The target is addiction module toxin, HicA family: MPKIPRNISGKELAKLLGKFGYEVKREKGSHIRLVSNLKGYEHKITLPDHDPIKIGTLSNILNDIALYLKMTKEKLIEELFQK

The starting antibody Fv, numbered sequentially along each chain: VH: EVTLKESGPALVKPTQTLTLTCTFSGFSDKFSLINAGWIRQPPGKALEWLANILYLDDMLYNPSLKNRLTISKDTSKNQVVLTMTNMDPVDTATYYCARISLLTFAVWGQGTMVTVSS VL: DIQMTQSPSSLSASVGDRVTITCLASEDIGIALAWYQQKPGKAPKLLIYAASNLHSGVPSRFSGSGSGTDYTLTISSLQPEDFATYYCQQIKSFPYTFGGGTKVEIK

The two are predicted to dock like this:
């Protein structure tokens, strides 16, 4: 039953995504561009550089990441935000 | 293409502080976004991870070295700096800097030999 | 800490042989494993990332497999330039530990 945090910023999320091979490639305006090659092919995502990220936007970003990583959203939330 | 070059003293006496610098060149992104780490290898022995500096200066240190390590970036010189206090003869090793990519040490410097002797 | 056990510690093989090196993690590390090649007097080179992905420029005779706790590096047809020591590394959990290495010698 992990919950999506209500107060996470784009920069904080970018740091946490590092364990899944996401690297920040550019910070421009209010956007953070990340790329992962963990699955042997490239996945590009853009995070809003906001503090906090709106919950609906965060949820959509997590859906996209979970599809790339081939894991459930619940498992992804657990890996990112538990402990 | 990114290249890395270590510098620092070749000979250090016990208890002294070691400072090593790693100069990056050939990178296409801002240096501030580069992830880097340090690894050492005693003569004839296995590799040992020392420290990483990641996005937003997120620093990780090998806990076996009891807070003897400090890693930092000097963006004015495109350098990653490692400081290791209270050197001992057991710390004699080749010290490598590396760029972190693909969750791994994807590009390594040539290494610098550090000898600690009284 | 996660311990990484490599076997064998050394081996000798002939050019053309299929060589397999194993790495065992003391706990589940998923695909968070890398393989490096180190020739005497040189820095290590990355061969394989995420357990099975070939790093750019690495010959296709190298391959990695495994997940969980058991991993292998395979050289399908050993070449003279493959004389080196090979290391695995886990990058799942802090501290990021290396295996003890496998020295490959050409007969």
């Amino acid at each position: 039953m992990p919950k999506i945090p209500r107060n996470i910023s784009g920069k904080e999320l970018a740091k946490l995504l590092g364990k899944f091979g996401y690297e920040v490639k550019r910070e421009k305006g209010s956007h953070i561009r990340l790329v992962s090659n963990l699955k042997g092919y490239e996945h590009k995502i853009t995070l809003p550089d906001h503090d906090p990220i709106k919950i609906g936007t965060l949820s959509n970003i997590l859906n996209d990441i979970a599809l790339y990583l081939k894991m459930t959203k619940e498992k992804l939330i657990e890996e990112l935000f538990q402990k | 293409e990114v290249t890395l070059k270590e510098s620092g003293p070749a000979l250090v006496k016990p208890t002294q502080t070691l400072t090593l610098t790693c100069t990056f060149s050939g990178f296409s992104d801002k240096f501030s976004l580069i992830n880097a780490g340090w690894i050492r290898q005693p003569p004839g022995k296995a590799l040992e991870w020392l420290a990483n500096i990641l996005y937003l200066d997120d620093m990780l240190y090998n806990p076996s070295l009891k807070n003897r390590l400090t890693i930092s970036k000097d963006t004015s010189k495109n350098q990653v700096v490692l400081t290791m206090t209270n050197m001992d003869p057991v710390d004699t090793a080749t010290y490598y800097c590396a760029r972190i990519s693909l969750l791994t040490f994807a590009v390594w410097g040539q290494g610098t030999m550090v000898t600690v002797s009284s | 800490d996660i311990q990484m056990t490599q076997s064998p510690s050394s081996l000798s093989a002939s050019v053309g042989d299929r060589v397999t090196i194993t790495c065992l993690a003391s706990e589940d590390i998923g695909i968070a494993l890398a393989w490096y090649q180190q020739k005497p007097g040189k820095a290590p080179k990355l061969l394989i990332y995420a357990a099975s992905n070939l790093h750019s420029g690495v010959p296709s005779r190298f391959s990695g497999s495994g997940s969980g706790t058991d991993y292998t590096l395979t050289i399908s047809s050993l070449q003279p330039e493959d004389f080196a020591t090979y290391y695995c590394q886990q990058i799942k959990s802090f501290p990021y530990t290396f295996g003890g290495g496998t020295k490959v010698e050409i007969k």

Every structure and binding outcome here is a computer prediction, not a measurement.

Honestly, the heavy-chain L102->S mutant looks like an improvement in predicted binding. This CDR-H3 residue hydrogen-bonds to target E23 through its backbone, so serine keeps the bond that leucine makes. Elsewhere, light-chain N53 settles against target G40. The leucine side chain seems dispensable, though the contacts don't really explain the gain. This design becomes the incumbent.

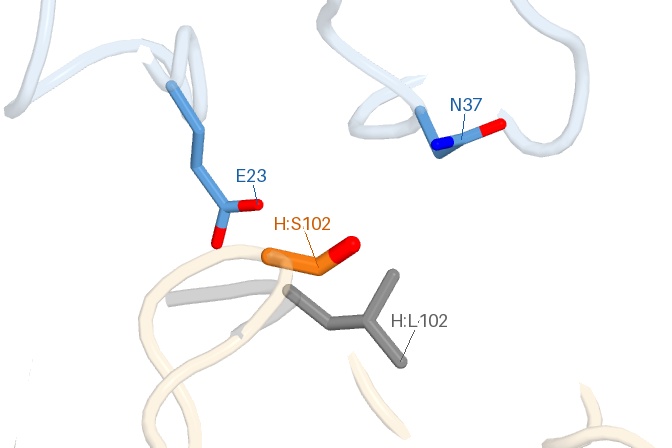
Heavy-chain L102->S near target E23 and N37, with the old side chain gray, the new one orange and target residues blue. In every panel, a dashed line is a polar contact in that particular model; some don't hold up in repeat predictions, and the text doesn't count them.

For heavy-chain S102->G, the model expects binding to hold. The backbone bond to target E23 survives without any side chain, and heavy-chain R99 gains a salt bridge to the same glutamate. That brings no clear advantage, so the incumbent keeps serine.

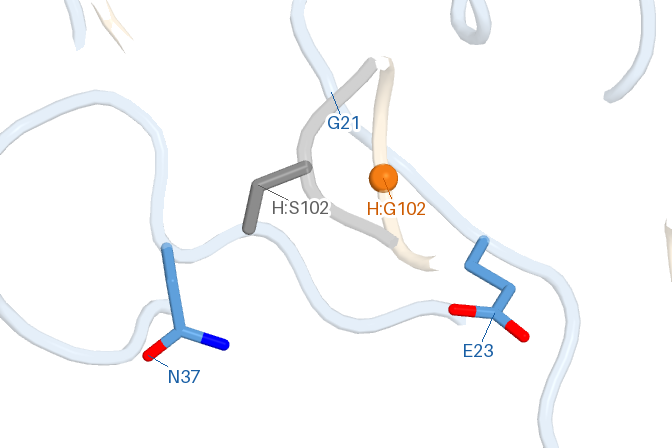
Heavy-chain S102->G beside target G21, E23 and N37.

Applied together, heavy-chain Y55->D and I100->H are predicted to be very detrimental to binding. In CDR-H2, Y55 lies against target A14, K15, V24 and E27 and hydrogen-bonds to E27, while I100 in CDR-H3 only grazes target E23. The mutant cannot be placed reliably. A short acid near that glutamate is a plausible problem, but either mutation could contribute.

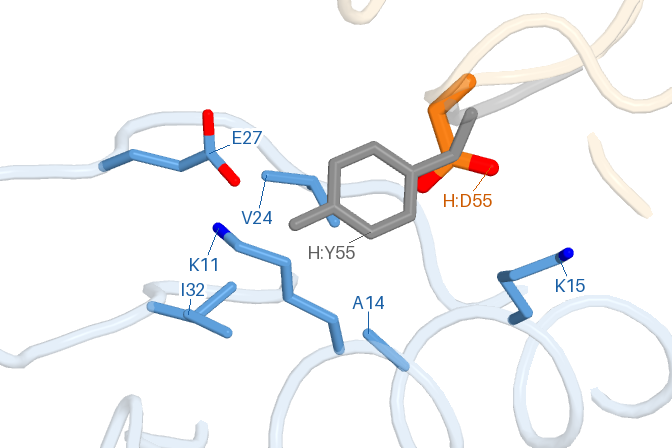
Heavy-chain Y55->D laid onto the incumbent's pose, near target A14, K15, V24 and E27.

The heavy-chain Y55->Q plus I100->H mutant honestly looks like a big step backward in the model. Glutamine touches target E23 and V24 and hydrogen-bonds to the V24 backbone, but gives up tyrosine's contacts with target A14, K15 and E27. Histidine stays as peripheral as isoleucine. A new hydrogen bond apparently doesn't make up for the ring's coverage, although the histidine's effect isn't isolated.

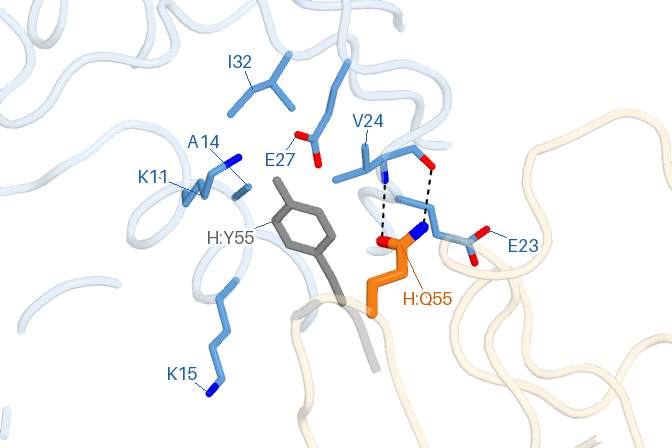
Heavy-chain Y55->Q among target A14, K15, E23, V24 and E27.

For heavy-chain L56->F with D58->Y, the model expects binding to fall. Both sit in CDR-H2 and initially touch target K15. Y58 keeps that contact, while F56 stays on target K11 but trades K15 for V24 and E27. Neighboring heavy-chain Y55 loses target K15 and E27, hydrogen bond included, and instead reaches E23 and bonds to the A14 backbone. My reading is that the added rings crowd it out of position.

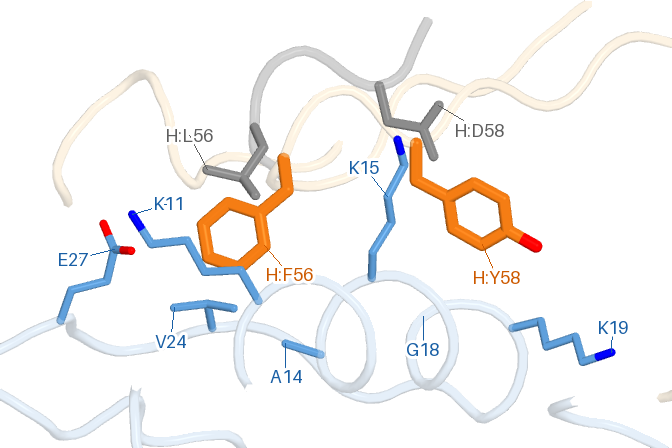
Heavy-chain L56->F and D58->Y with target K11, K15, V24 and E27.

In this binder, heavy-chain Y55->W plus light-chain N53->T is predicted to hurt binding badly. Tryptophan is aromatic, but it is bulkier than tyrosine and has no hydroxyl to offer target E27. In CDR-L2, threonine replaces an asparagine that bonds to the target L38 backbone and touches G40. No dependable complex emerges, so I can't tell which contacts fail.

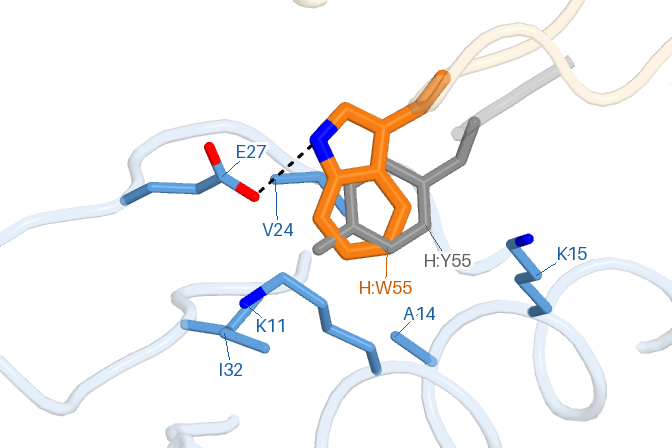
Heavy-chain Y55->W near target A14, K15, V24 and E27.

Honestly, the heavy-chain L33->D mutant looks like a major setback for predicted binding. This CDR-H1 leucine rests on V24, R26 and E27 in a target strand, and with aspartate the binding geometry becomes uncertain. Despite the nearby arginine, an acid probably suits this spot poorly because it removes nonpolar cover from the valine and may repel the glutamate.

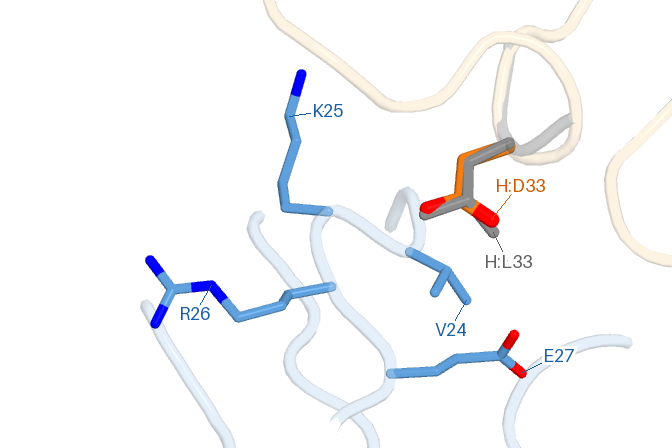
Heavy-chain L33->D overlaid on the incumbent's pose, along target V24 through E27.

For heavy-chain Y55->R, the model expects binding to fall sharply. Arginine could in principle pair with target E27, but no convincing arrangement turns up. As a lone mutation, this shows that the position itself matters. Presumably a flexible, charged chain is a poor substitute for a flat ring over target A14 and V24.

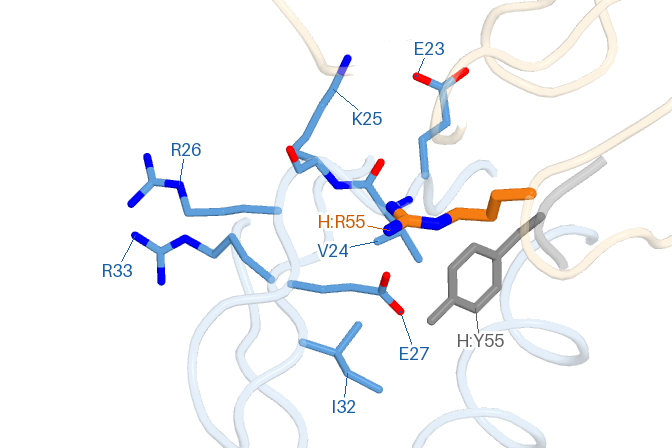
Heavy-chain Y55->R laid onto the incumbent's pose, near target E23 through E27 and R33.

Applied to the incumbent, heavy-chain S102->E with L103->I is predicted to be neutral for binding. Glutamate loses the backbone bond to target E23 and puts like charges close together, but hydrogen-bonds to target N37 and the N37 and L38 backbones. Next door, isoleucine keeps leucine's contact with target K19 and drops G21. The gains and losses may simply cancel, and neither mutation is kept.

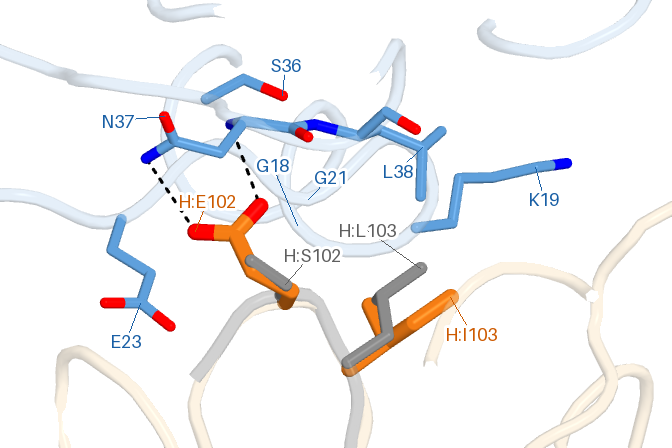
Heavy-chain S102->E and L103->I with target K19, G21, E23, N37 and L38.

Frankly, the heavy-chain L33->I plus Y55->F mutant looks like a large step backward in the prediction. Isoleucine touches target V24 and K25 but no longer R26 or E27. Phenylalanine still covers target A14, V24 and E27, yet loses K15 and, lacking a hydroxyl, the E27 hydrogen bond. Both conservative swaps thus remove interactions with target E27, which may explain the damage, though the blame can't be divided.

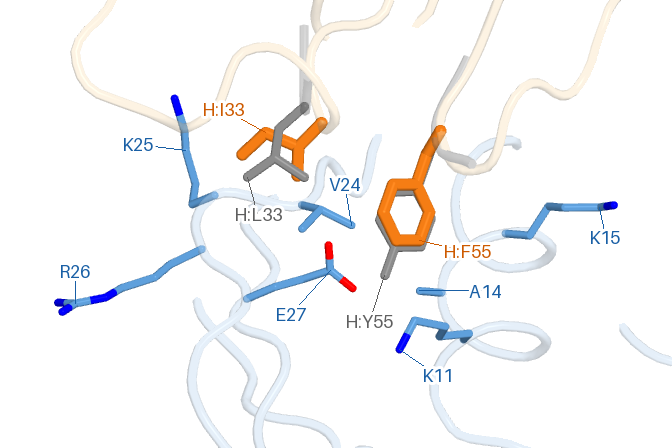
Heavy-chain L33->I and Y55->F beside target A14, K15 and V24 through E27.

For heavy-chain Y55->I with S102->Y, the model expects binding to drop steeply. Isoleucine offers neither a ring nor a hydrogen-bonding group for target E27, and tyrosine adds bulk where the binder's backbone meets target E23. The mutant's placement is too uncertain to read, but the other results at heavy-chain position 55 make that mutation my main suspect.

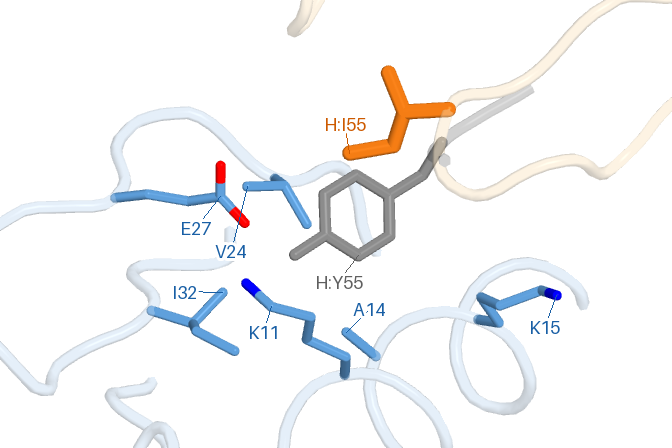
Heavy-chain Y55->I superimposed on the incumbent's pose, near target A14, K15, V24 and E27.

Applied as a pair, heavy-chain L33->D and S101->N are predicted to be highly detrimental to binding. S101 in CDR-H3 only brushes target E23, and the mutant again lacks a trustworthy docking arrangement. Aspartate facing target V24, R26 and E27 is already damaging alone, and asparagine evidently doesn't rescue it.

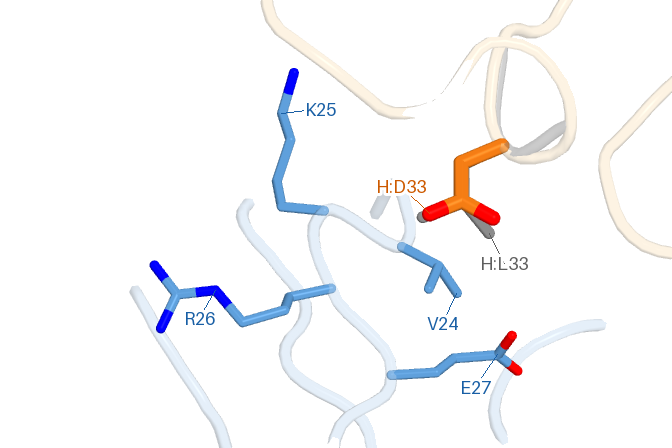
Heavy-chain L33->D placed on the incumbent's pose, facing target V24, K25, R26 and E27.

The heavy-chain L56->F plus L103->R mutant honestly looks far worse in the model. The original leucines lean on a lysine-rich target helix, L56 against K11 and K15, and L103 against K19 and nearby G21. Arginine could be repelled there, and phenylalanine might disturb heavy-chain Y55, but without a reliable structure both are guesses.

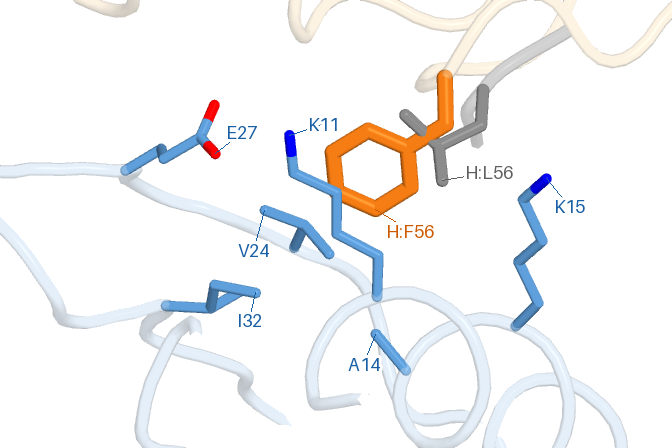
Heavy-chain L56->F with target K11, K15, V24 and E27.

For light-chain N53->V, the model expects binding to stay about level. Valine keeps the contact with target G40 but loses the hydrogen bond to the target L38 backbone, suggesting that this bond contributes little. The incumbent still carries only heavy-chain L102->S.

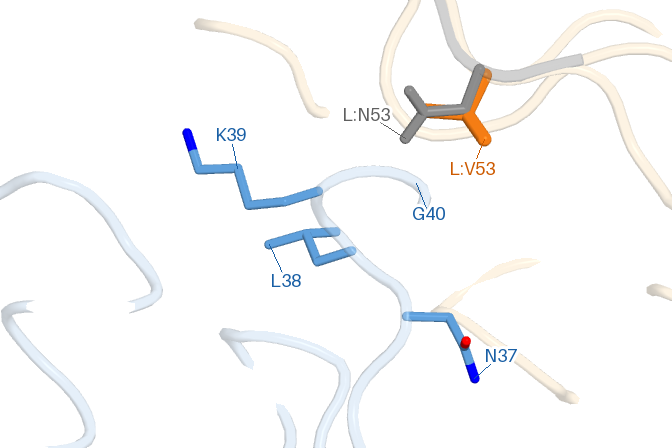
Light-chain N53->V beside target N37, L38, K39 and G40.

Applied to this binder, heavy-chain L33->Y with L54->F is predicted to be beneficial for binding. Y33 keeps leucine's contacts, adds target K25, and hydrogen-bonds to both the backbone and side chain of target E27. In CDR-H2, L54 has no consistent contact, whereas F54 reaches target G18 and K19. Heavy-chain D58 now forms a salt bridge with that lysine, L60 leans against it, and S102 bonds to the target G21 backbone.

In exchange, heavy-chain Y55 leaves target K15, and light-chain Y49 and N53 lose their bonds to the target N37 and L38 backbones. The larger rings plausibly cover the strand and helix better, though neither can be credited alone. Both mutations join the incumbent.

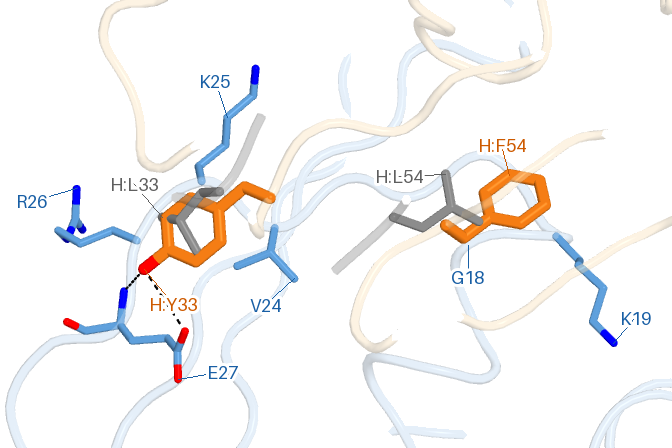
Heavy-chain L33->Y and L54->F with target G18, K19 and V24 through E27.

Honestly, the light-chain G30->N plus A32->D mutant looks like an improvement in modelled binding. Neither original CDR-L1 residue touches the target consistently. Now N30 hydrogen-bonds through its backbone to target K39, and D32 forms a salt bridge with it. Light-chain A50 also meets target K39, and light-chain I91 meets target L38. Giving the loop's lysine an acidic partner is an appealing explanation, but the two mutations aren't tested separately. Both are kept.

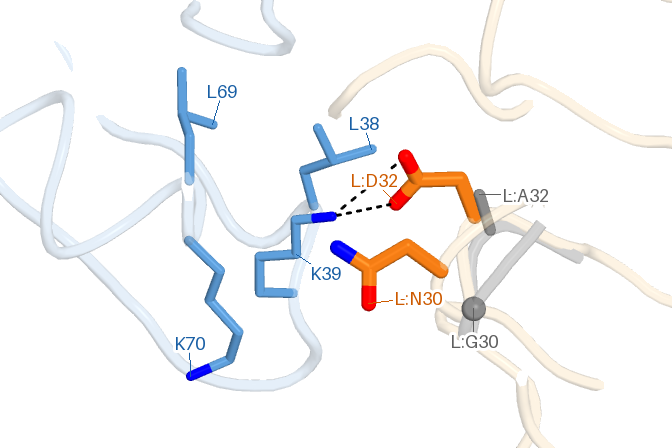
Light-chain G30->N and A32->D near target L38, K39, L69 and K70.

The best design overall combines heavy-chain L33->Y, L54->F and L102->S with light-chain G30->N and A32->D. It is predicted to bind far better than the starting Fv, with a confidently modelled interface.

Its sequence is: VH: EVTLKESGPALVKPTQTLTLTCTFSGFSDKFSYINAGWIRQPPGKALEWLANIFYLDDMLYNPSLKNRLTISKDTSKNQVVLTMTNMDPVDTATYYCARISSLTFAVWGQGTMVTVSS VL: DIQMTQSPSSLSASVGDRVTITCLASEDINIDLAWYQQKPGKAPKLLIYAASNLHSGVPSRFSGSGSGTDYTLTISSLQPEDFATYYCQQIKSFPYTFGGGTKVEIK

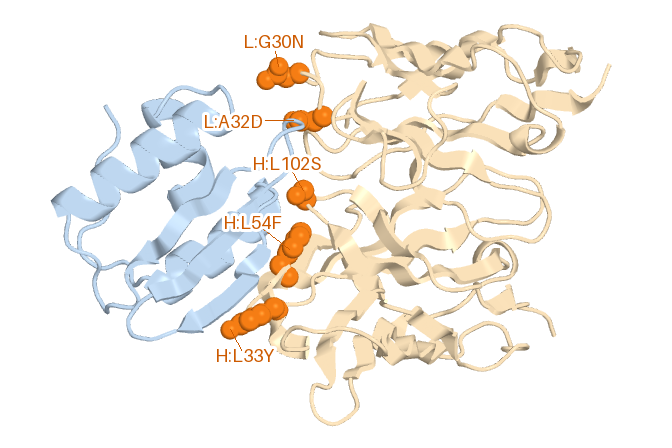
The whole final complex, with the target pale blue, the binder pale orange and side chains that differ from the start as orange spheres.

For this target, the predictions favor tyrosines at heavy-chain 33 and 55, whose rings cover target V24 and its neighbors while hydrogen-bonding to E27. Along the target helix carrying K11, K15 and K19, they favor nonpolar side chains with an acid alongside, as in heavy-chain F54, L56, L60, L103 and D58. A small residue suffices at heavy-chain 102, where the backbone bonds to target E23. Around target K39, the preferred light chain has the polar and acidic pair N30 and D32, while light-chain 53 accepts either asparagine or valine.

Above all, the predictions argue against replacing heavy-chain Y55, since every design that does so fares far worse, even with another aromatic, although only arginine is tested alone. They also disfavor aspartate at heavy-chain 33 and, on the weaker evidence of paired mutations, extra rings at heavy-chain 56 and 58 or a positive charge at heavy-chain 103.